Reshaping a minibinder for pantoate–beta-alanine ligase

The target was pantoate–beta-alanine ligase from an Actinomycetes bacterium, and the starting design was a 66-residue minibinder with four helices. Every structure and binding outcome here was computed, and none was measured in an experiment.

Target sequence: MRVVRTVDEMTQVALSHKVGLVPTMGAFHPGHLSLMRAARAECETVVVSLFVNPAQFGASEDLELYPRDEERDARLAAEAGVDVLFVPSAEEMYPKGFGTWVEVEEVGGEAAARPGHFRGVATVCVKLFDIIRPDVAFFGQKDGQQAAVLRRVVRDLNLAVELRVLPTVRDVDGLALSSRNVHTCSGV

Starting binder: GSWTRREVFKKFREMSKEKMDIYYEIMKKINYNKKDAKEKFYKELEKYLSEEESEVILKYMDYHWI

Backbone model:
Amino acid sequence: MRVVRTVDEMTQVALSHKVGLVPTMGAFHPGHLSLMRAARAECETVVVSLFVNPAQFGASEDLELYPRDEERDARLAAEAGVDVLFVPSAEEMYPKGFGTWVEVEEVGGEAAARPGHFRGVATVCVKLFDIIRPDVAFFGQKDGQQAAVLRRVVRDLNLAVELRVLPTVRDVDGLALSSRNVHTCSGV
Amino acid sequence: GSWTRREVFKKFREMSKEKMDIYYEIMKKINYNKKDAKEKFYKELEKYLSEEESEVILKYMDYHWI
């Protein structure tokens, strides 16, 4: 696995078709690994981005508390068969004087509760798609609004990337586990 | 009753290196696309981690995918 830390280096990496991208903010959980395995199964080259995107966090949100463990994440990605781990800094992605944003209108719901969140998500994803030029990008279906935003971005901007939205695995039944009753697989 | 998103992230970050290593090793063993994956994952976690620590990991997974 190659670890790439700059945009310029990432644009210079020769990637063999079919290229799969799994965008992440790191601190991996089993859902991230399922996306990497799906990319490994479909694609010749698997790229994972590891970037805590400051543009999708509000001023009162948890950016500073967000979990970070690059060493363990790199190990998990390598064991999942990832070919390239792209680990840019915030200054690489948003250099001084950066002032271009991708806004998607009328997403409702979570957009109203987290102003600017989906603008930050849309912006970082378009940047990653242009830097890496994947054939396919893999996302979890945890947030249906995020998937709808990204589909609209790809459609409206005529992006060549195909989106794979995989089922969110809380439980096969679609039930969220509660703390005390996880052992029974009962609905809560 | 339940923890806030900030509290979950703080508690997740406060877990020891040893407990984080256990979590990562268990994560590699679980086929997360199977219908009982989250239950199997929790059952493996509780062999080595406290009930609170295992619950923190599960709530972290609910808050963050990408």

The binder's first helix lay along the target loop from Asp62 to Pro67. Its second helix rested against the target's Arg72 and Leu76, and residues from several segments gathered around the target's Pro30. Its tail, His64 through Ile66, reached in toward Pro23 and Phe139 on the target's strands. A script chose the swaps, making each variant from the best design so far, which I call the working design.

Introducing F9W in the first helix raised predicted binding. Like the phenylalanine, Trp9 lay against the target's Leu65, Tyr66 and Pro67, but it traded Asp62 for Phe57. The broader ring probably suited this largely nonpolar patch. Nearby salt bridges also rearranged, and the swap was carried forward.

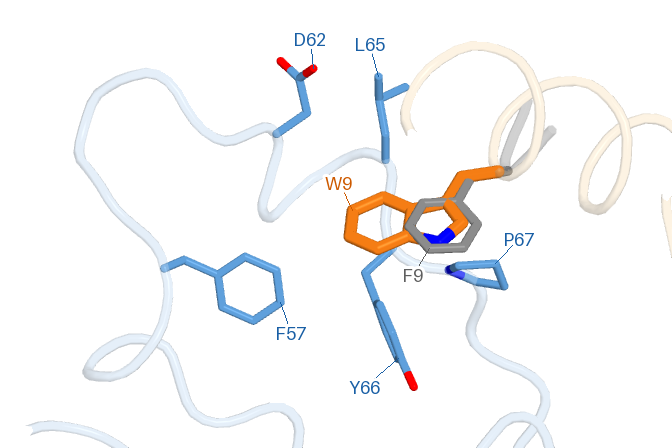
F9W beside the target's Phe57, Leu65, Tyr66 and Pro67, with the old side chain gray, the new one orange and target residues blue. Throughout, dashed lines are the polar contacts of just the one model drawn; the description keeps to bonds found in a majority of the models.

For R13E with K43Q, the prediction was much weaker binding. The binder's Arg13 had hydrogen bonded to the backbone of the target's Glu64 and Leu65. Glutamate, which cannot donate to backbone carbonyls, lost those bonds and found the backbone of Arg68 instead. Binder position 43 made no lasting contact either way, so suspicion fell on R13E, though it was not tested alone.

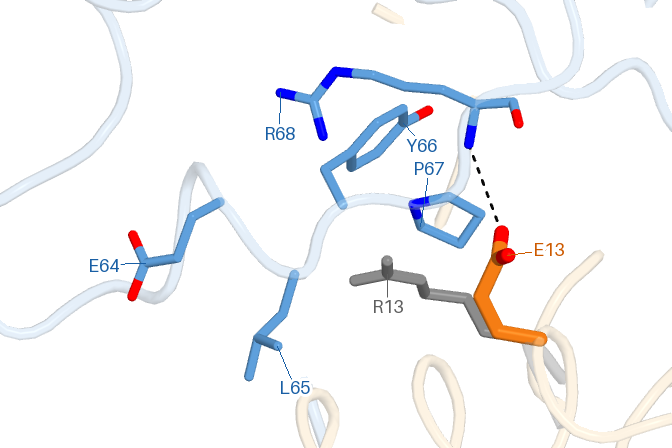
R13E beside the target loop from Glu64 to Arg68.

With R13Y and M20L in place, predicted binding fell sharply. The binder could no longer be placed reliably, leaving no new contacts to interpret. Its Met20 had only grazed the target's Arg72, so losing Arg13 again seemed the likelier cause.

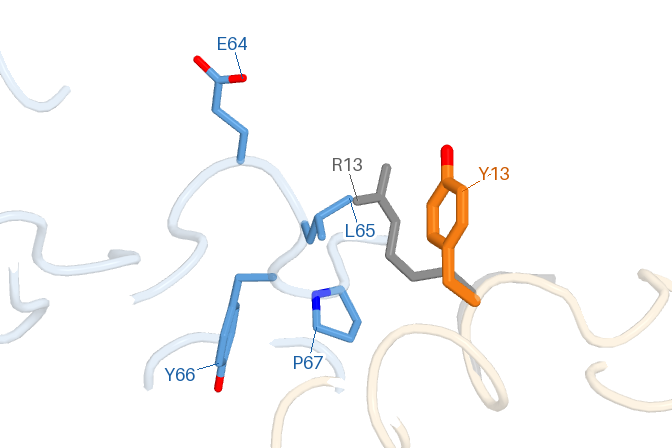
R13Y with the target's Glu64, Leu65, Tyr66 and Pro67.

Introducing Y42H in the third helix left predicted binding intact. Tyrosine had leaned on the target's Leu177 and Val182, whereas histidine found no regular partner and the binder shifted. That patch apparently contributed little. The working design kept Tyr42.

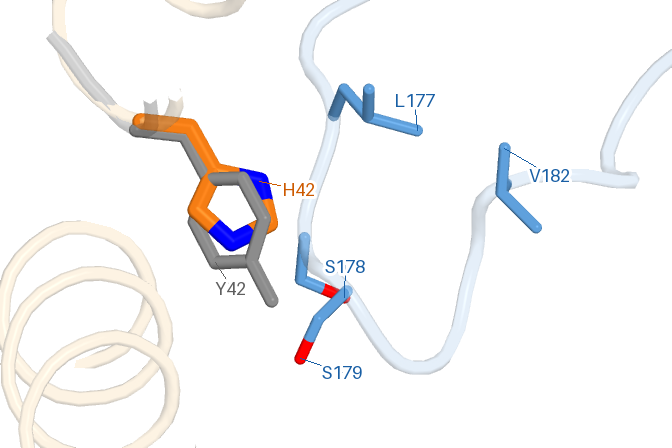
Y42H near the target's Leu177 and Val182.

The call for Y32M, in a binder loop, was no change in predicted binding. Methionine preserved the contacts with the target's Pro30 and Val169 and added a backbone hydrogen bond to Ser34. A flexible nonpolar side chain seemed adequate in this setting, but the swap was not kept.

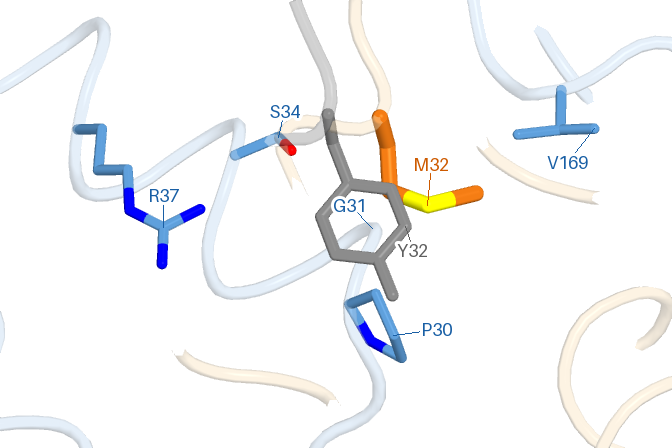
Y32M among the target's Pro30, Ser34 and Val169.

With A37F and I66L in place, predicted binding rose. The binder's Ala37 had no lasting target contact, but phenylalanine reached Pro30 and Val169. At the tail, Leu66 kept isoleucine's contacts with the target's Pro23 and Phe139, added Thr24 and Gln146, and made a backbone hydrogen bond to Gln56. The binder's Tyr32 also gained a hydrogen bond to the backbone of Val169. Either swap could have helped by covering more surface, and both were carried forward.

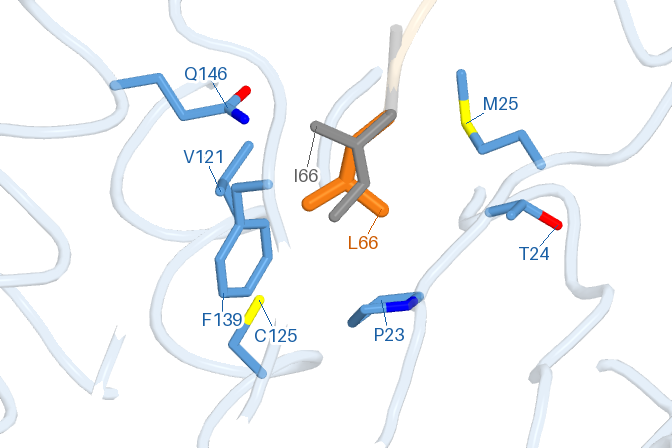
I66L among the target's Pro23, Thr24, Phe139 and Gln146.

Introducing I30Y and H64N raised predicted binding again. Binder position 30 merely brushed the target's Arg37 before and after. Asn64 kept histidine's hydrogen bonds to the target's His29 and Tyr66, gave up Met25 and Gly26, and added a backbone bond to His32. A compact polar residue may have fitted better here, although contacts were lost elsewhere and neither swap was isolated. Both joined the working design.

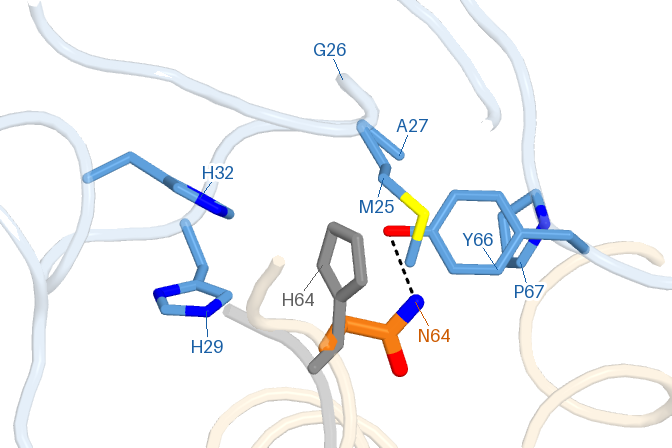
H64N near the target's Met25, His29, His32 and Tyr66.

For E39D with L66F, predicted binding was unchanged. Binder position 39 stayed on the fringe. Leu66 had by now settled against the target's Phe139, with backbone bonds to Lys142 and Gln146. Phenylalanine lost the Lys142 bond but reached further nonpolar residues, including Val124, Cys125 and Leu128. The pocket seemed to have room for a ring, but the pair brought no net gain and was dropped.

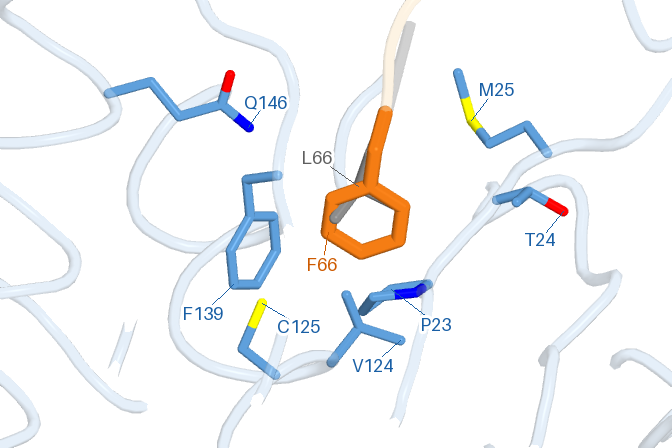
L66F among the target's Pro23, Val124, Cys125 and Phe139.

With Y32M in place on this newer working design, predicted binding fell. Tyr32 now hydrogen bonded to the backbone of the target's Val169 and touched Ser34, and methionine did neither. The same swap had been neutral before that bond formed, suggesting that the tyrosine had become more valuable as its surroundings changed.

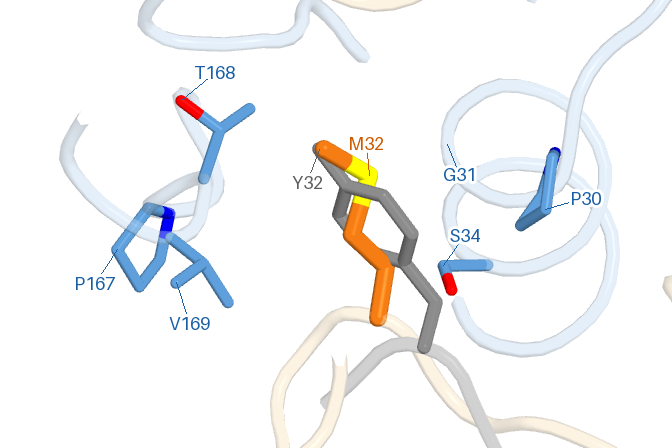
Y32M beside the target's Pro30, Ser34, Thr168 and Val169.

Introducing F41V with L66F lowered predicted binding. Phe66 filled the tail pocket much as before, but Val41 fell short of the target's Pro30, which the binder's Phe41 had covered. The binder's Met27 also lost His29, Leu33 and Leu76 on the target. Since L66F had been tolerated in another pairing, the missing ring at 41 was the likelier cause.

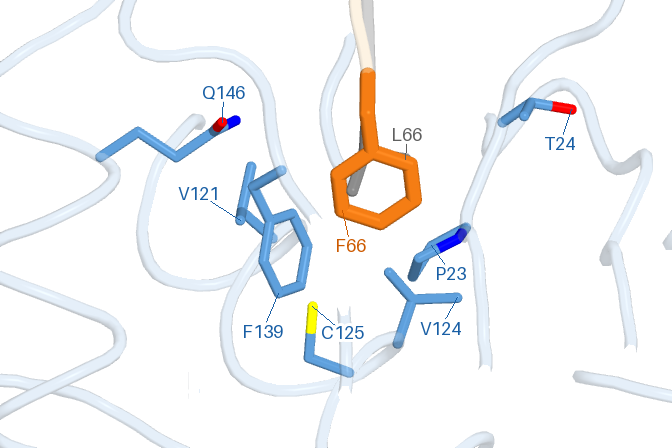
L66F with the target's Pro23, Thr24, Val124, Cys125 and Phe139.

The prediction for R6K with E55R was about the same binding. Lys6 lost arginine's salt bridge to the target's Asp62 but stayed against Leu65, while Arg55 hydrogen bonded to Ser178, which the glutamate had simply touched. The changes may have been minor or may have cancelled. Neither was kept.

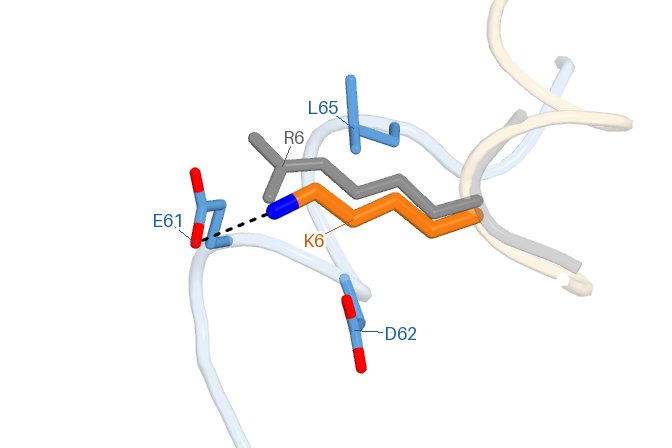
R6K near the target's Glu61, Asp62 and Leu65.

With N33T in place, predicted binding stayed level. Both asparagine and threonine only skimmed the target's Ser34, so this small polar exchange probably had little to disturb. The working design retained Asn33.

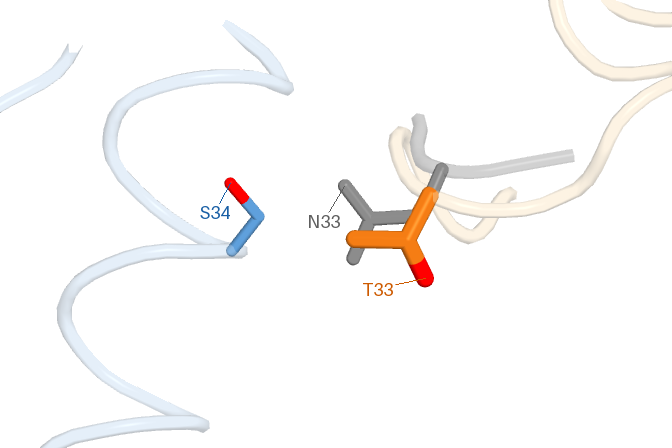
N33T next to the target's Ser34.

Introducing R6H and F41Y lowered predicted binding. His6 replaced the salt bridge to the target's Asp62 with a hydrogen bond, and Tyr41 still covered Pro30. The earlier lysine variant had lost that bridge without a net cost, so perhaps the missing positive charge mattered, or the new hydroxyl sat poorly in a nonpolar spot. The contacts did not settle it.

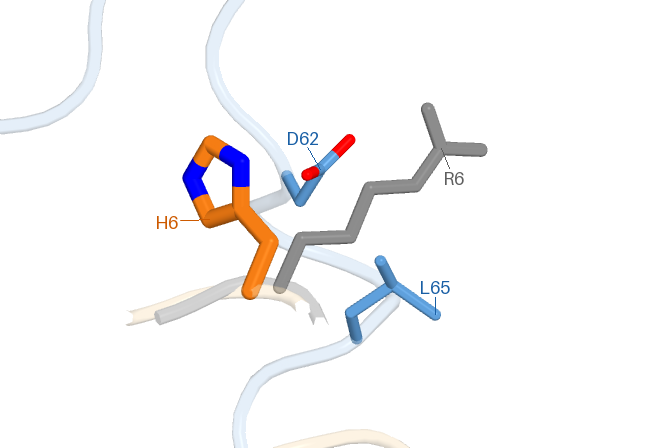
R6H beside the target's Asp62 and Leu65.

For L66V, the call was weaker predicted binding. Valine touched the target's Pro23 and Phe139, but the backbone bonds to Lys142 and Gln146 gave way to one with Gln56, and the binder shifted. The shorter, beta-branched side chain probably seated the tail less well than leucine did.

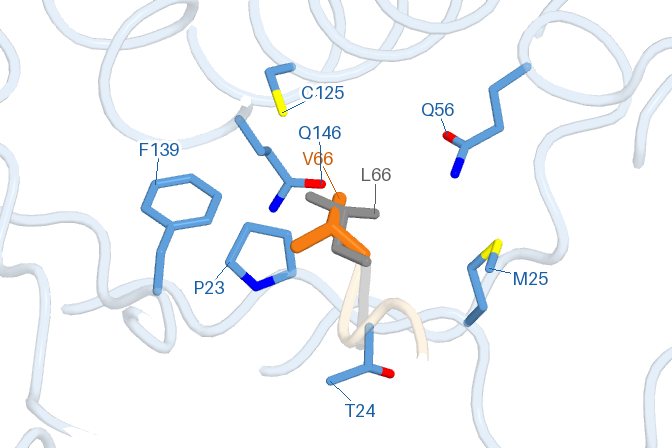
L66V among the target's Pro23, Gln56, Phe139 and Gln146.

With N33D and N64I in place, predicted binding fell. Asp33 gained a hydrogen bond to the target's Ser34. Ile64 added contacts with Ala27 and Pro67 but lost the hydrogen bonds to His32 and Tyr66, and the binder's Arg13 lost its bond to Leu65. Nonpolar bulk may have been a poor exchange for those bonds, though the aspartate could have contributed.

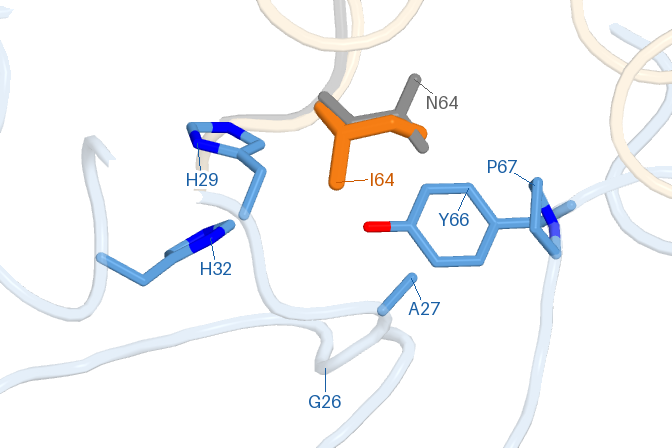
N64I near the target's Ala27, His29, His32, Tyr66 and Pro67.

Introducing Y24K and M61G lowered predicted binding substantially. The binder's Tyr24 had rested on the target's Arg72 and Leu76, while lysine kept only Leu76 and brought a positive charge close to Arg75. Glycine at 61 gave up nearly all of methionine's contact with the target's His29 and Pro30, and may also have loosened the fourth helix. Either swap could explain the drop.

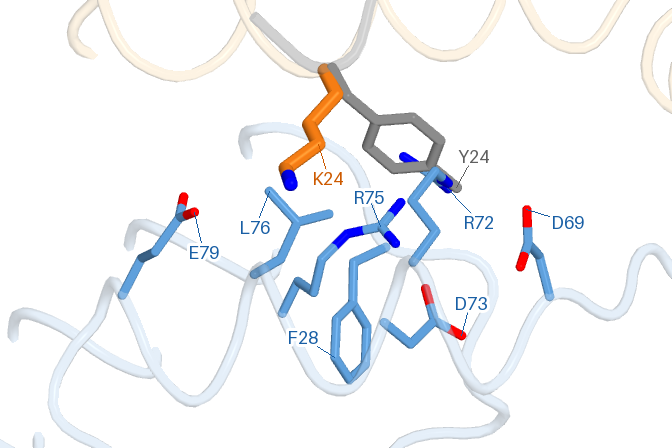
Y24K facing the target's Arg72, Arg75 and Leu76.

The prediction for Y60F was unchanged binding. Phenylalanine lost the hydrogen bond to the backbone of the target's Ala27 but still lay against Ala27, His29 and Pro67. The ring seemed to matter more than the hydroxyl, and the working design kept Tyr60.

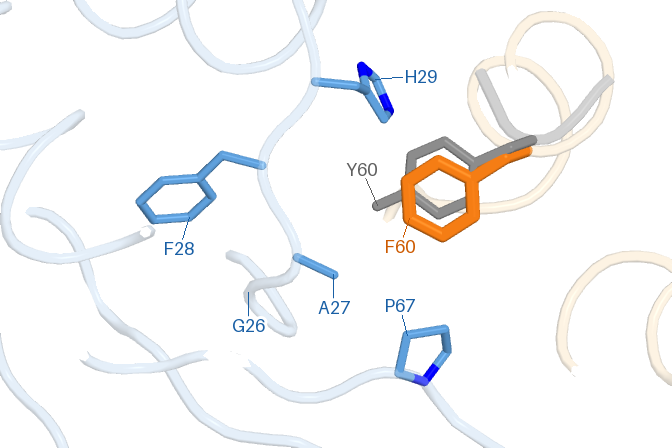
Y60F beside the target's Ala27, His29 and Pro67.

The best design overall was therefore the one from the seventh variant, carrying F9W, I30Y, A37F, H64N and I66L. Its predicted binding was far better than that of the starting design, and its interface was modelled with confidence.

Final binder: GSWTRREVWKKFREMSKEKMDIYYEIMKKYNYNKKDFKEKFYKELEKYLSEEESEVILKYMDYNWL

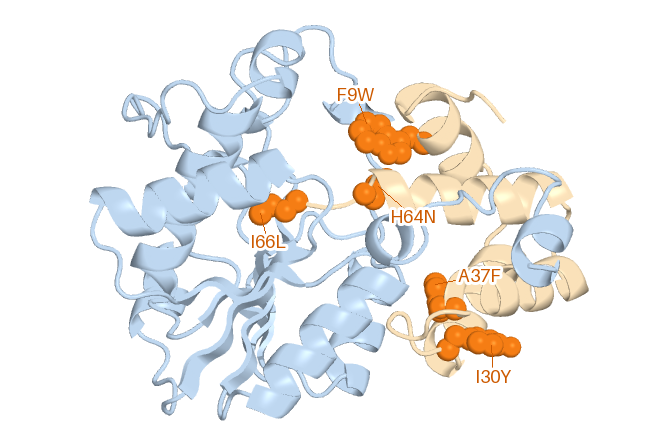
The final complex, with the target pale blue, the binder pale orange and side chains that differ from the start shown as orange spheres.

Along the target loop around Leu65 and Pro67, the predictions favored tryptophan at binder position 9 and arginine at 13, where it could donate hydrogen bonds to the backbone. Around the target's Pro30 and Val169, they favored a cluster of Tyr32, Phe37, Phe41 and Met61, with the tyrosine's hydrogen bond apparently mattering in the later design. Tyr24 suited the surface at the target's Arg72 and Leu76, and either tyrosine or phenylalanine served at binder position 60. In the tail, they favored a small hydrogen-bonding residue at 64 and leucine at 66, with phenylalanine there tolerated in one pairing. Binder positions 33 and 42 accepted threonine and histidine, respectively.

The clearest swaps to avoid, each predicted to weaken binding on its own, were valine at 66 and methionine at 32 once the tyrosine had found the target's backbone. Paired swaps also argued, less directly, against replacing Arg13 or Phe41, putting lysine at 24 near the target's arginines, stripping the side chain from 61, or making 64 nonpolar.